# Side-chain preferences of a nanobody against the acetolactate synthase small subunit

The starting design was a nanobody (VHH) modelled against the strands and neighbouring loops of the acetolactate synthase small subunit from Streptococcus ruminantium.

Target sequence: MRRTLTATLRNAPGVLNRFTGVLSRRQINIESLCVGLTEVEDLAQVTVIVDMASYDEVKQVMKQFDRLIDVVCICDSTDQSYFE

Starting design: EVQLLESGGGEVQPGGSLRLSCAASGFTISSYPMSWYRQAPGKQREWVSTIKPSGSTIYAESVKGRFTISRDNAKNTLYLQMSSLRAEDTAVYYCAKYDKGYSYYYGFPILFQYWGQGTLVTVKP

Here is the predicted structure of the unmutated complex.
């Protein structure tokens, strides 16, 4: 099932690699990824679209991201109220 | 309507302590990531600390060990306990709530932040 995850990450070497590594080690395919600027110098914004096997996998991935020191904030944005 | 009201700023001597408060309304603070940011005159806004819905806390390296983020869910209030204050901590401190947003510039979902008006902390030289 397709999920859109949005995250605010620390802007430091290796952070994006560790972030995407959580997904790749679980064999989760990344369909798209965008990294954007923030108004805060030390933070980056990442939006990723992934295909996940189950809701239980979504919950476990979100918990794993929540524990990472590199991840300031993570949200499942799949049920996005803002469209167009 | 989401509202964030910071208070508790003031003047303090180096090495002193202050506790900042952020009264939230229009949402339940424990359901969202909540952050403190600061901005010194002429500088970009700097991330200070975040408390996640789970209760996990993270800190910028410059404040780690000196600042403690916390919340009181009954009062719907976010706190920043600051100690061992230094001149470089002088800034306007902002409370922020993360929420889902959409970037028309990028054409996809992003994380959006609601900001308070800020409270000034001055650490005397």
């Amino acid at each position: 099932m397709r999920r859109t995850l949005t995250a605010t990450l620390r802007n430091a070497p290796g952070v994006l690699n560790r972030f995407t590594g959580v997904l790749s080690r679980r064999q989760i395919n990344i369909e798209s990824l965008c990294v954007g600027l923030t108004e805060v110098e030390d933070l980056a914004q990442v939006t990723v679209i992934v295909d996940m096997a189950s809701y239980d996998e979504v919950k476990q991935v979100m918990k794993q991201f929540d524990r990472l020191i590199d991840v300031v904030c993570i949200c499942d944005s799949t049920d996005q109220s803002y469209f167009e | 309507e989401v509202q964030l009201l910071e208070s508790g700023g003031g003047e303090v001597q180096p090495g002193g302590s202050l506790r900042l408060s952020c009264a939230a309304s229009g949402f339940t603070i424990s359901s969202y990531p909540m952050s403190w940011y600061r901005q010194a005159p002429g500088k970009q806004r700097e991330w200070v600390s975040t408390i996640k819905p789970s209760g996990s806390t993270i800190y910028a390296e410059s404040v780690k060990g000196r600042f403690t983020i916390s919340r009181d869910n009954a009062k719907n209030t976010l706190y920043l306990q600051m100690s061992s204050l230094r001149a470089e901590d002088t800034a306007v401190y902002y409370c922020a709530k993360y929420d889902k947003g959409y970037s028309y510039y990028y054409g996809f979902p992003i994380l959006f932040q609601y900001w308070g008006q800020g409270t000034l902390v001055t650490v005397k030289p």

Residues are numbered sequentially along each chain, without an antibody scheme. The binder's CDR3 lay against the strands, where the backbones of Pro109 and Leu111 hydrogen-bonded to target Thr47 and Gln45. CDR2 met the helix bearing target Asp66, while framework Tyr37 and Trp47 covered target Leu43. All structures and binding effects described here were computed and would need confirming by experiment. Each variant was compared with the template, the best design up to that point.

## 1. P33L

In CDR1, P33L replaced a proline resting on target Cys73. Predicted binding was greatly reduced, and no reliable pose emerged. Leucine may have been too large for the site or too flexible to hold the loop.

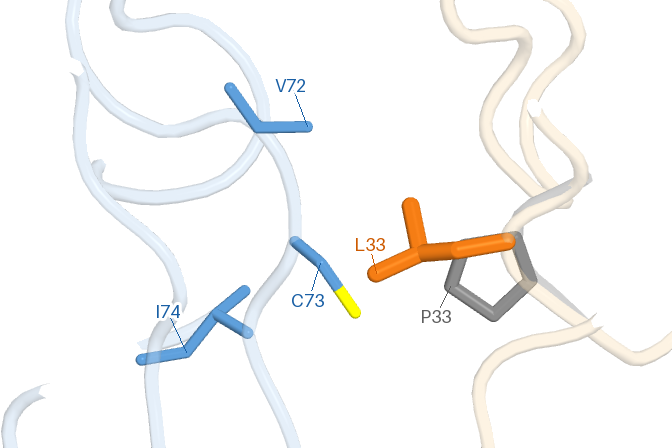
P33L overlaid on the template's pose, with the old side chain gray, the new one orange, and target Val72, Cys73 and Ile74 blue. Throughout, dashed lines are the polar contacts of just the one model drawn; some don't hold up in repeat predictions, and the text doesn't count them.

## 2. Y98S, Y104N, L111D

These CDR3 edits replaced Tyr98, which touched target Thr8 and Cys73; Tyr104, which had no lasting partner; and Leu111, which touched target Thr6, Ala7 and Cys73. Predicted binding was sharply reduced, leaving no credible pose. Losing the ring at 98 or burying a charge at 111 could each have been responsible.

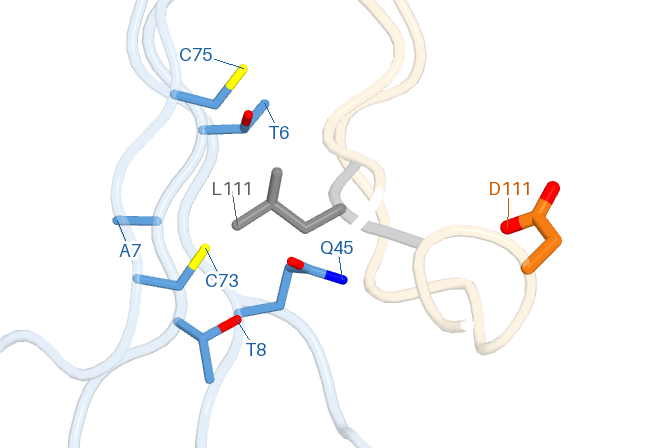
L111D overlaid on the template's pose, near target Thr6, Thr8 and Gln45.

## 3. I58L, G101Y, L111V

I58L altered a CDR2 contact with target Ile69 and Val72, G101Y enlarged a residue grazing target Gln80 and Tyr82, and L111V shortened the leucine over the strands. Together they reduced predicted binding. Without a dependable pose, the cause remained unclear.

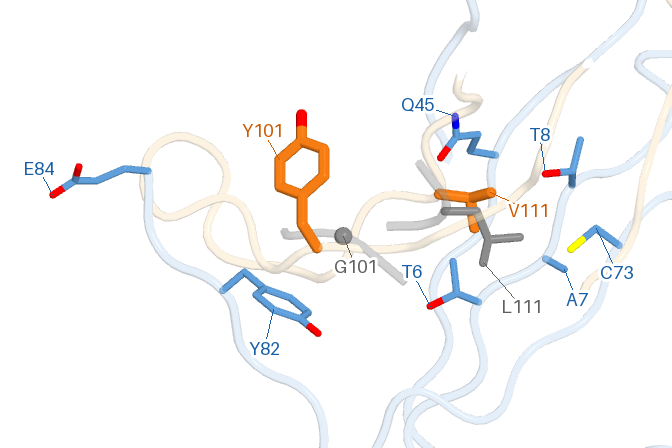
L111V and G101Y with target Thr6, Cys73 and Tyr82.

## 4. L111F

L111F alone put an aromatic ring where leucine had met target Thr6, Ala7 and Cys73. Predicted binding was reduced, and the binder could not be placed with confidence. The ring perhaps needed more room than the strands offered.

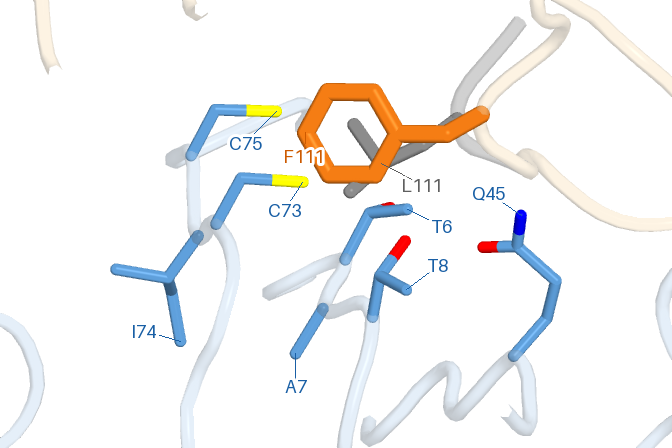
L111F beside target Thr6, Ala7 and Cys73.

## 5. I58V, I110V, L111N

I58V trimmed the side chain on target Ile69 and Val72, I110V trimmed one skimming target Thr6 and Gln45, and L111N made the adjacent strand contact polar. Predicted binding was essentially unchanged, and the template was retained.

Asn111 hydrogen-bonded to target Thr6 and Thr8, Val110 settled on target Gln45, and binder Tyr106 reached target Gly36 and Leu37. These gains may have been offset as Val58 lost target Val72 and binder Lys100 left target Cys75.

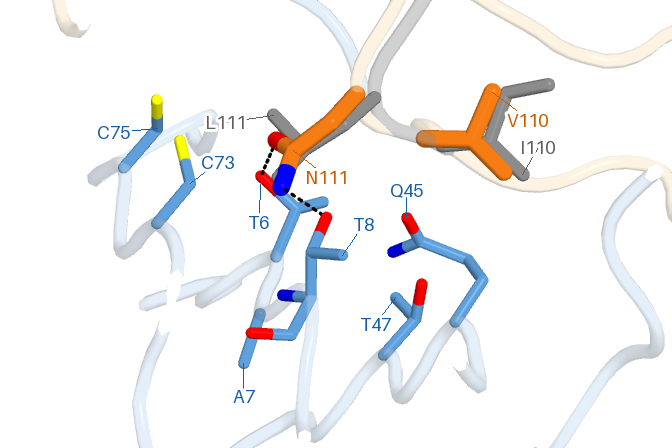
L111N and I110V facing target Thr6, Thr8 and Gln45.

## 6. Y98W, Y104E, F108P

Y98W enlarged the ring on target Thr8 and Cys73, Y104E charged an unengaged position, and F108P removed the phenyl group from target Cys34 and Thr47. Predicted binding stayed about the same, and the edits were dropped. Trp98 added target Val72 to the tyrosine's contacts, whereas Pro108 had no stable partner, so gain and loss may have cancelled.

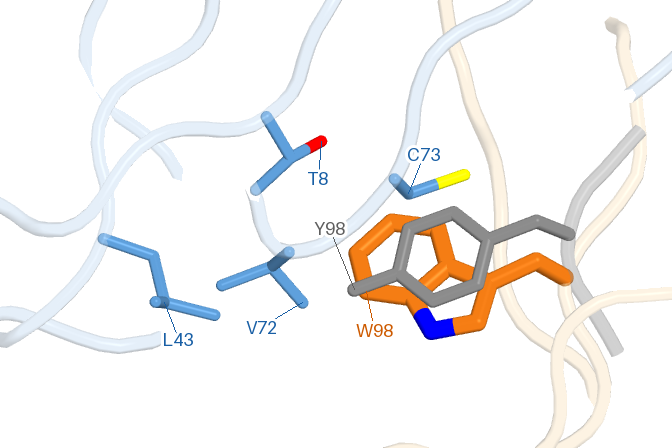
Y98W among target Thr8, Val72 and Cys73.

## 7. S56N

S56N lengthened a CDR2 serine that only brushed target Asp66. Predicted binding improved, and this variant became the template. Asn56 hydrogen-bonded to that aspartate, probably because its amide could reach an acceptor too distant for the serine hydroxyl.

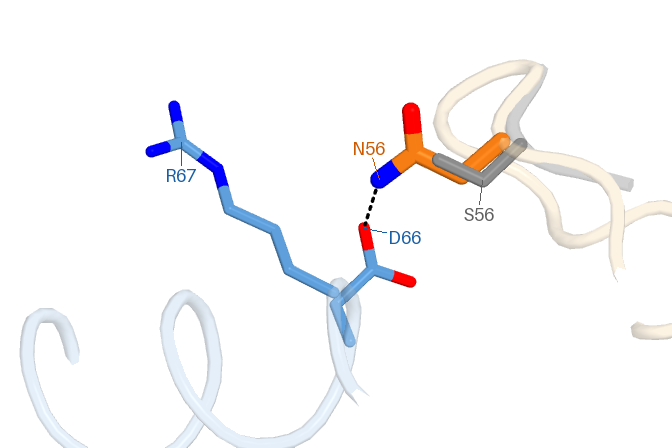
S56N beside target Asp66 and Arg67.

## 8. N56M, I58L, F108N

N56M removed the amide bonded to target Asp66, I58L reshaped the contact with target Ile69 and Val72, and F108N replaced the ring on target Cys34 and Thr47. The combination reduced predicted binding.

Met56 lay against target Arg67, Leu58 kept only Ile69, and Asn108 hydrogen-bonded to Thr47. Binder Ser54 also lost its bond to Asp66, making poorer pairing of that aspartate a plausible cause, although no edit was isolated.

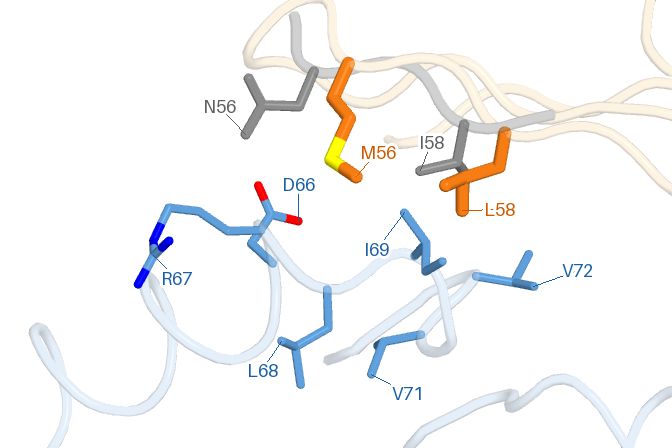
I58L and N56M near target Asp66, Arg67 and Ile69.

## 9. K100V

In CDR3, K100V replaced a lysine then resting on target Gln80. Predicted binding showed no clear change, so the template stood. Val100 met target Cys75, but binder Tyr98 and Trp115 lost target Thr8 and Val40, respectively, which suggested an even trade.

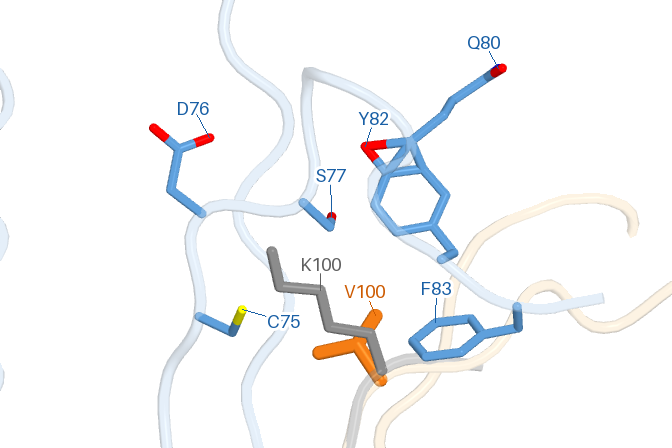
K100V with target Cys75, Gln80 and Phe83.

## 10. L111N

By itself, L111N replaced the leucine lying on target Thr6 and Ala7. This left predicted binding effectively unchanged, and the edit was not kept. Asn111 again bonded to target Thr6 and Thr8, perhaps only repaying the cost of desolvating an amide and giving up leucine's packing.

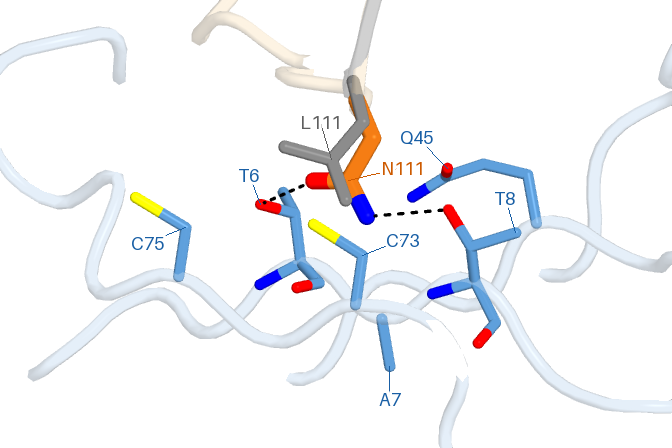
L111N facing target Thr6, Ala7 and Thr8.

## 11. I58V, I110V, L111N

The edits of variant 5 returned on the template carrying Asn56. Here Ile58 touched target Ile69 and Val72, Ile110 grazed target Thr6 and Gln45, and Leu111 covered target Thr6 and Ala7. Predicted binding was improved, and all three edits entered the template.

As before, Asn111 bonded to both threonines, Val110 met Gln45, Val58 kept Ile69, and binder Tyr106 reached target Gly36 and Leu37. The benefit apparently depended on the combination and on Asn56, though the contacts did not show why.

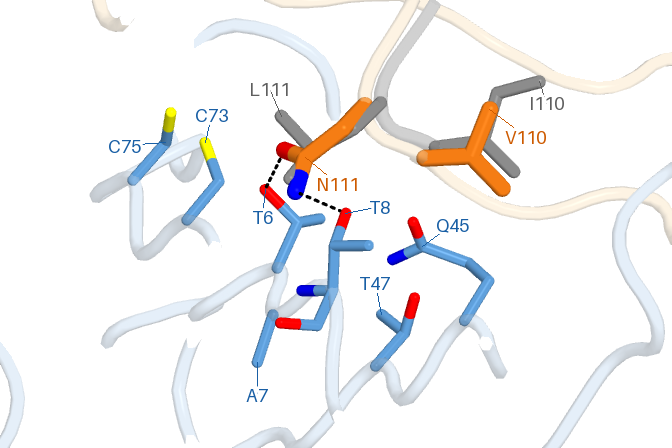
L111N and I110V against target Thr6, Thr8 and Gln45.

## 12. K100V

K100V now removed a lysine that touched target Gln80 and hydrogen-bonded to the backbone of target Asp76. The edit improved predicted binding and was carried forward.

Val100 nestled among target Cys75, Ser77, Ser81 and Phe83, while binder Tyr32, Pro33 and Pro53 also closed on that phenylalanine. The compact valine probably allowed a hydrophobic cluster to form. These Phe83 contacts had not appeared in variant 9, which may explain the different outcome.

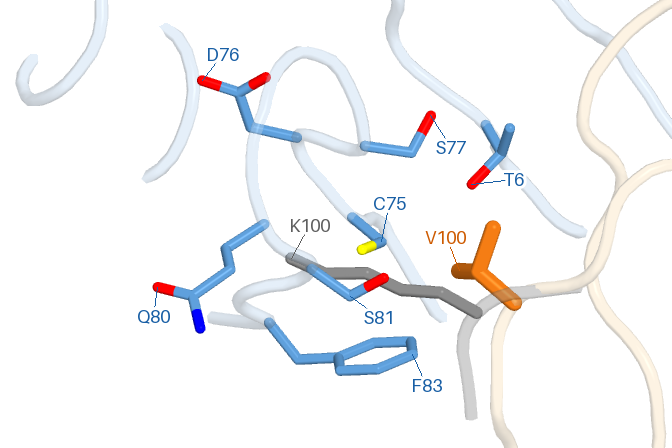
K100V among target Cys75, Ser77, Ser81 and Phe83.

## 13. Y106W

Y106W enlarged a CDR3 tyrosine by then in only light contact with target Gly36 and Leu37. Predicted binding was reduced. Trp106 merely grazed target Cys34, and binder Tyr32, Pro33 and Pro53 lost target Phe83, suggesting that the larger ring disturbed packing beyond its own site.

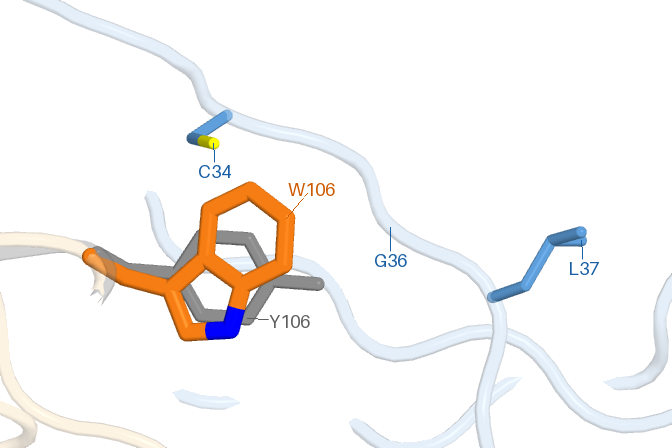
Y106W near target Cys34, Gly36 and Leu37.

## 14. P33L

P33L was repeated with the proline now touching both Cys73 and Phe83 of the target. The reduction in predicted binding was large, and again no trustworthy pose was found. Since the starting design had responded similarly, the need for proline probably went beyond its Phe83 contact.

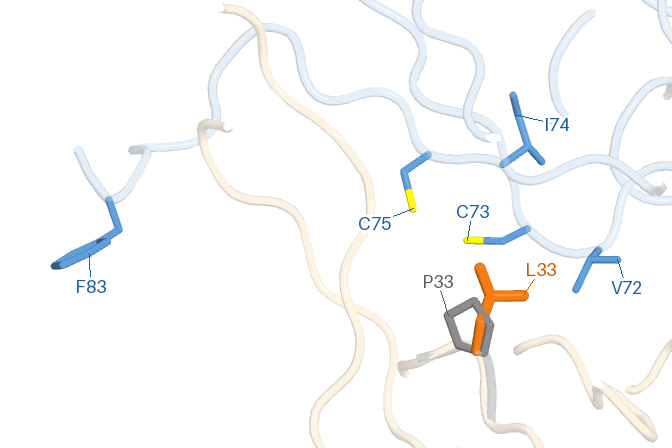
P33L beside target Cys73 and Phe83.

## 15. Y98R

Y98R exchanged the ring on target Thr8, Cys73 and Phe83 for a flexible, charged side chain. Predicted binding was strongly reduced. Arg98 touched target Cys73 and Cys75, while binder Tyr32, Pro33 and Pro53 separated from Phe83. This largely nonpolar patch probably offered little to compensate a buried charge.

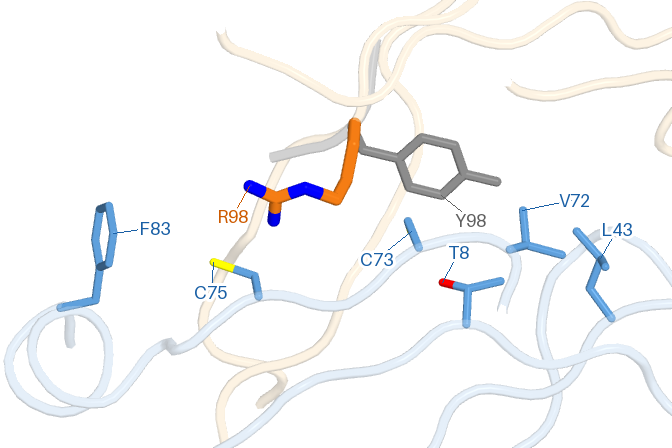
Y98R with target Thr8, Cys73, Cys75 and Phe83.

## 16. T50I

In CDR2, T50I replaced a small polar residue lying against target Val72. A large reduction in predicted binding followed. Ile50 still touched Val72, and binder Lys52 even gained a salt bridge to target Asp66, so the contacts did not explain the result. Extra bulk or loss of the hydroxyl may have mattered.

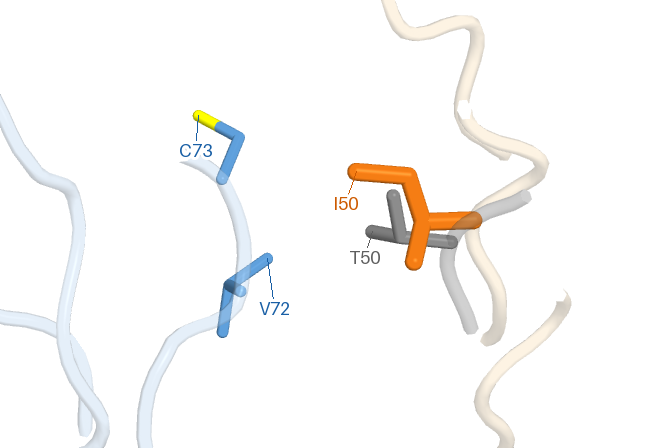
T50I beside target Val72 and Cys73.

## 17. P53E

P53E introduced an acid in place of the CDR2 proline on target Phe83 and Glu84. Predicted binding was reduced. Glu53 lay near target Asp66, and binder Tyr32, Pro33 and Tyr98 lost Phe83, so charge repulsion and looser packing probably both contributed.

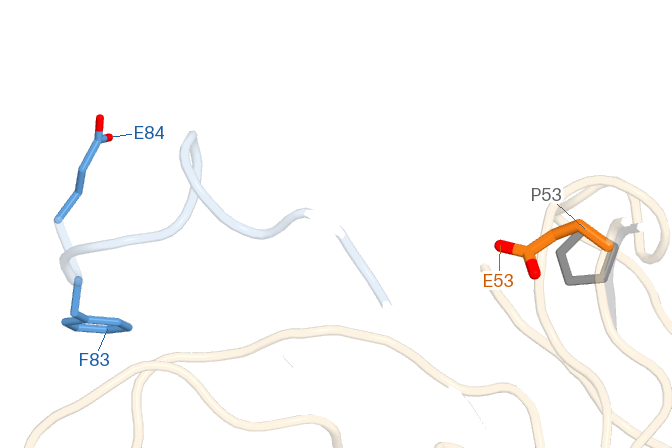
P53E near target Phe83 and Glu84.

## The final design and what the target favored

Variant 12 was the best overall, carrying S56N, I58V, K100V, I110V and L111N. Its predicted binding was greatly improved over the start, although its interface was modelled with only moderate confidence.

Final design: EVQLLESGGGEVQPGGSLRLSCAASGFTISSYPMSWYRQAPGKQREWVSTIKPSGNTVYAESVKGRFTISRDNAKNTLYLQMSSLRAEDTAVYYCAKYDVGYSYYYGFPVNFQYWGQGTLVTVKP

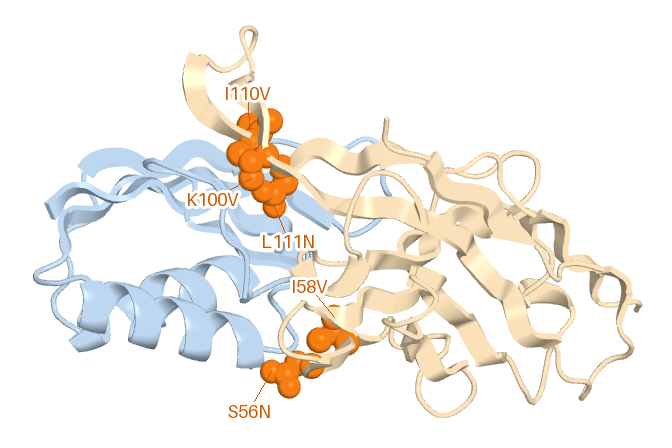
The final complex, with the target pale blue, the binder pale orange and side chains that differ from the start as orange spheres.

The predictions favored a binder that surrounded target Phe83 with rings and compact nonpolar side chains: Tyr32, Pro33, Pro53, Tyr98 and Val100. Around target Asp66 they favored hydrogen-bond donors, with binder Asn56 joining Lys52 and Ser54. Along the strands, binder Pro109 and Asn111 supplied backbone hydrogen bonds, and the asparagine's amide matched target Thr6 and Thr8. That amide was part of a gain only alongside Val58, Val110 and Asn56, and Val100 helped only once all four were present. Framework Tyr37 and Trp47 also carried the interface but were never varied.

The predictions disfavored larger side chains at binder positions 33, 50 and 106, phenylalanine at 111, and charge at 53 or 98, where the binder enclosed target Phe83.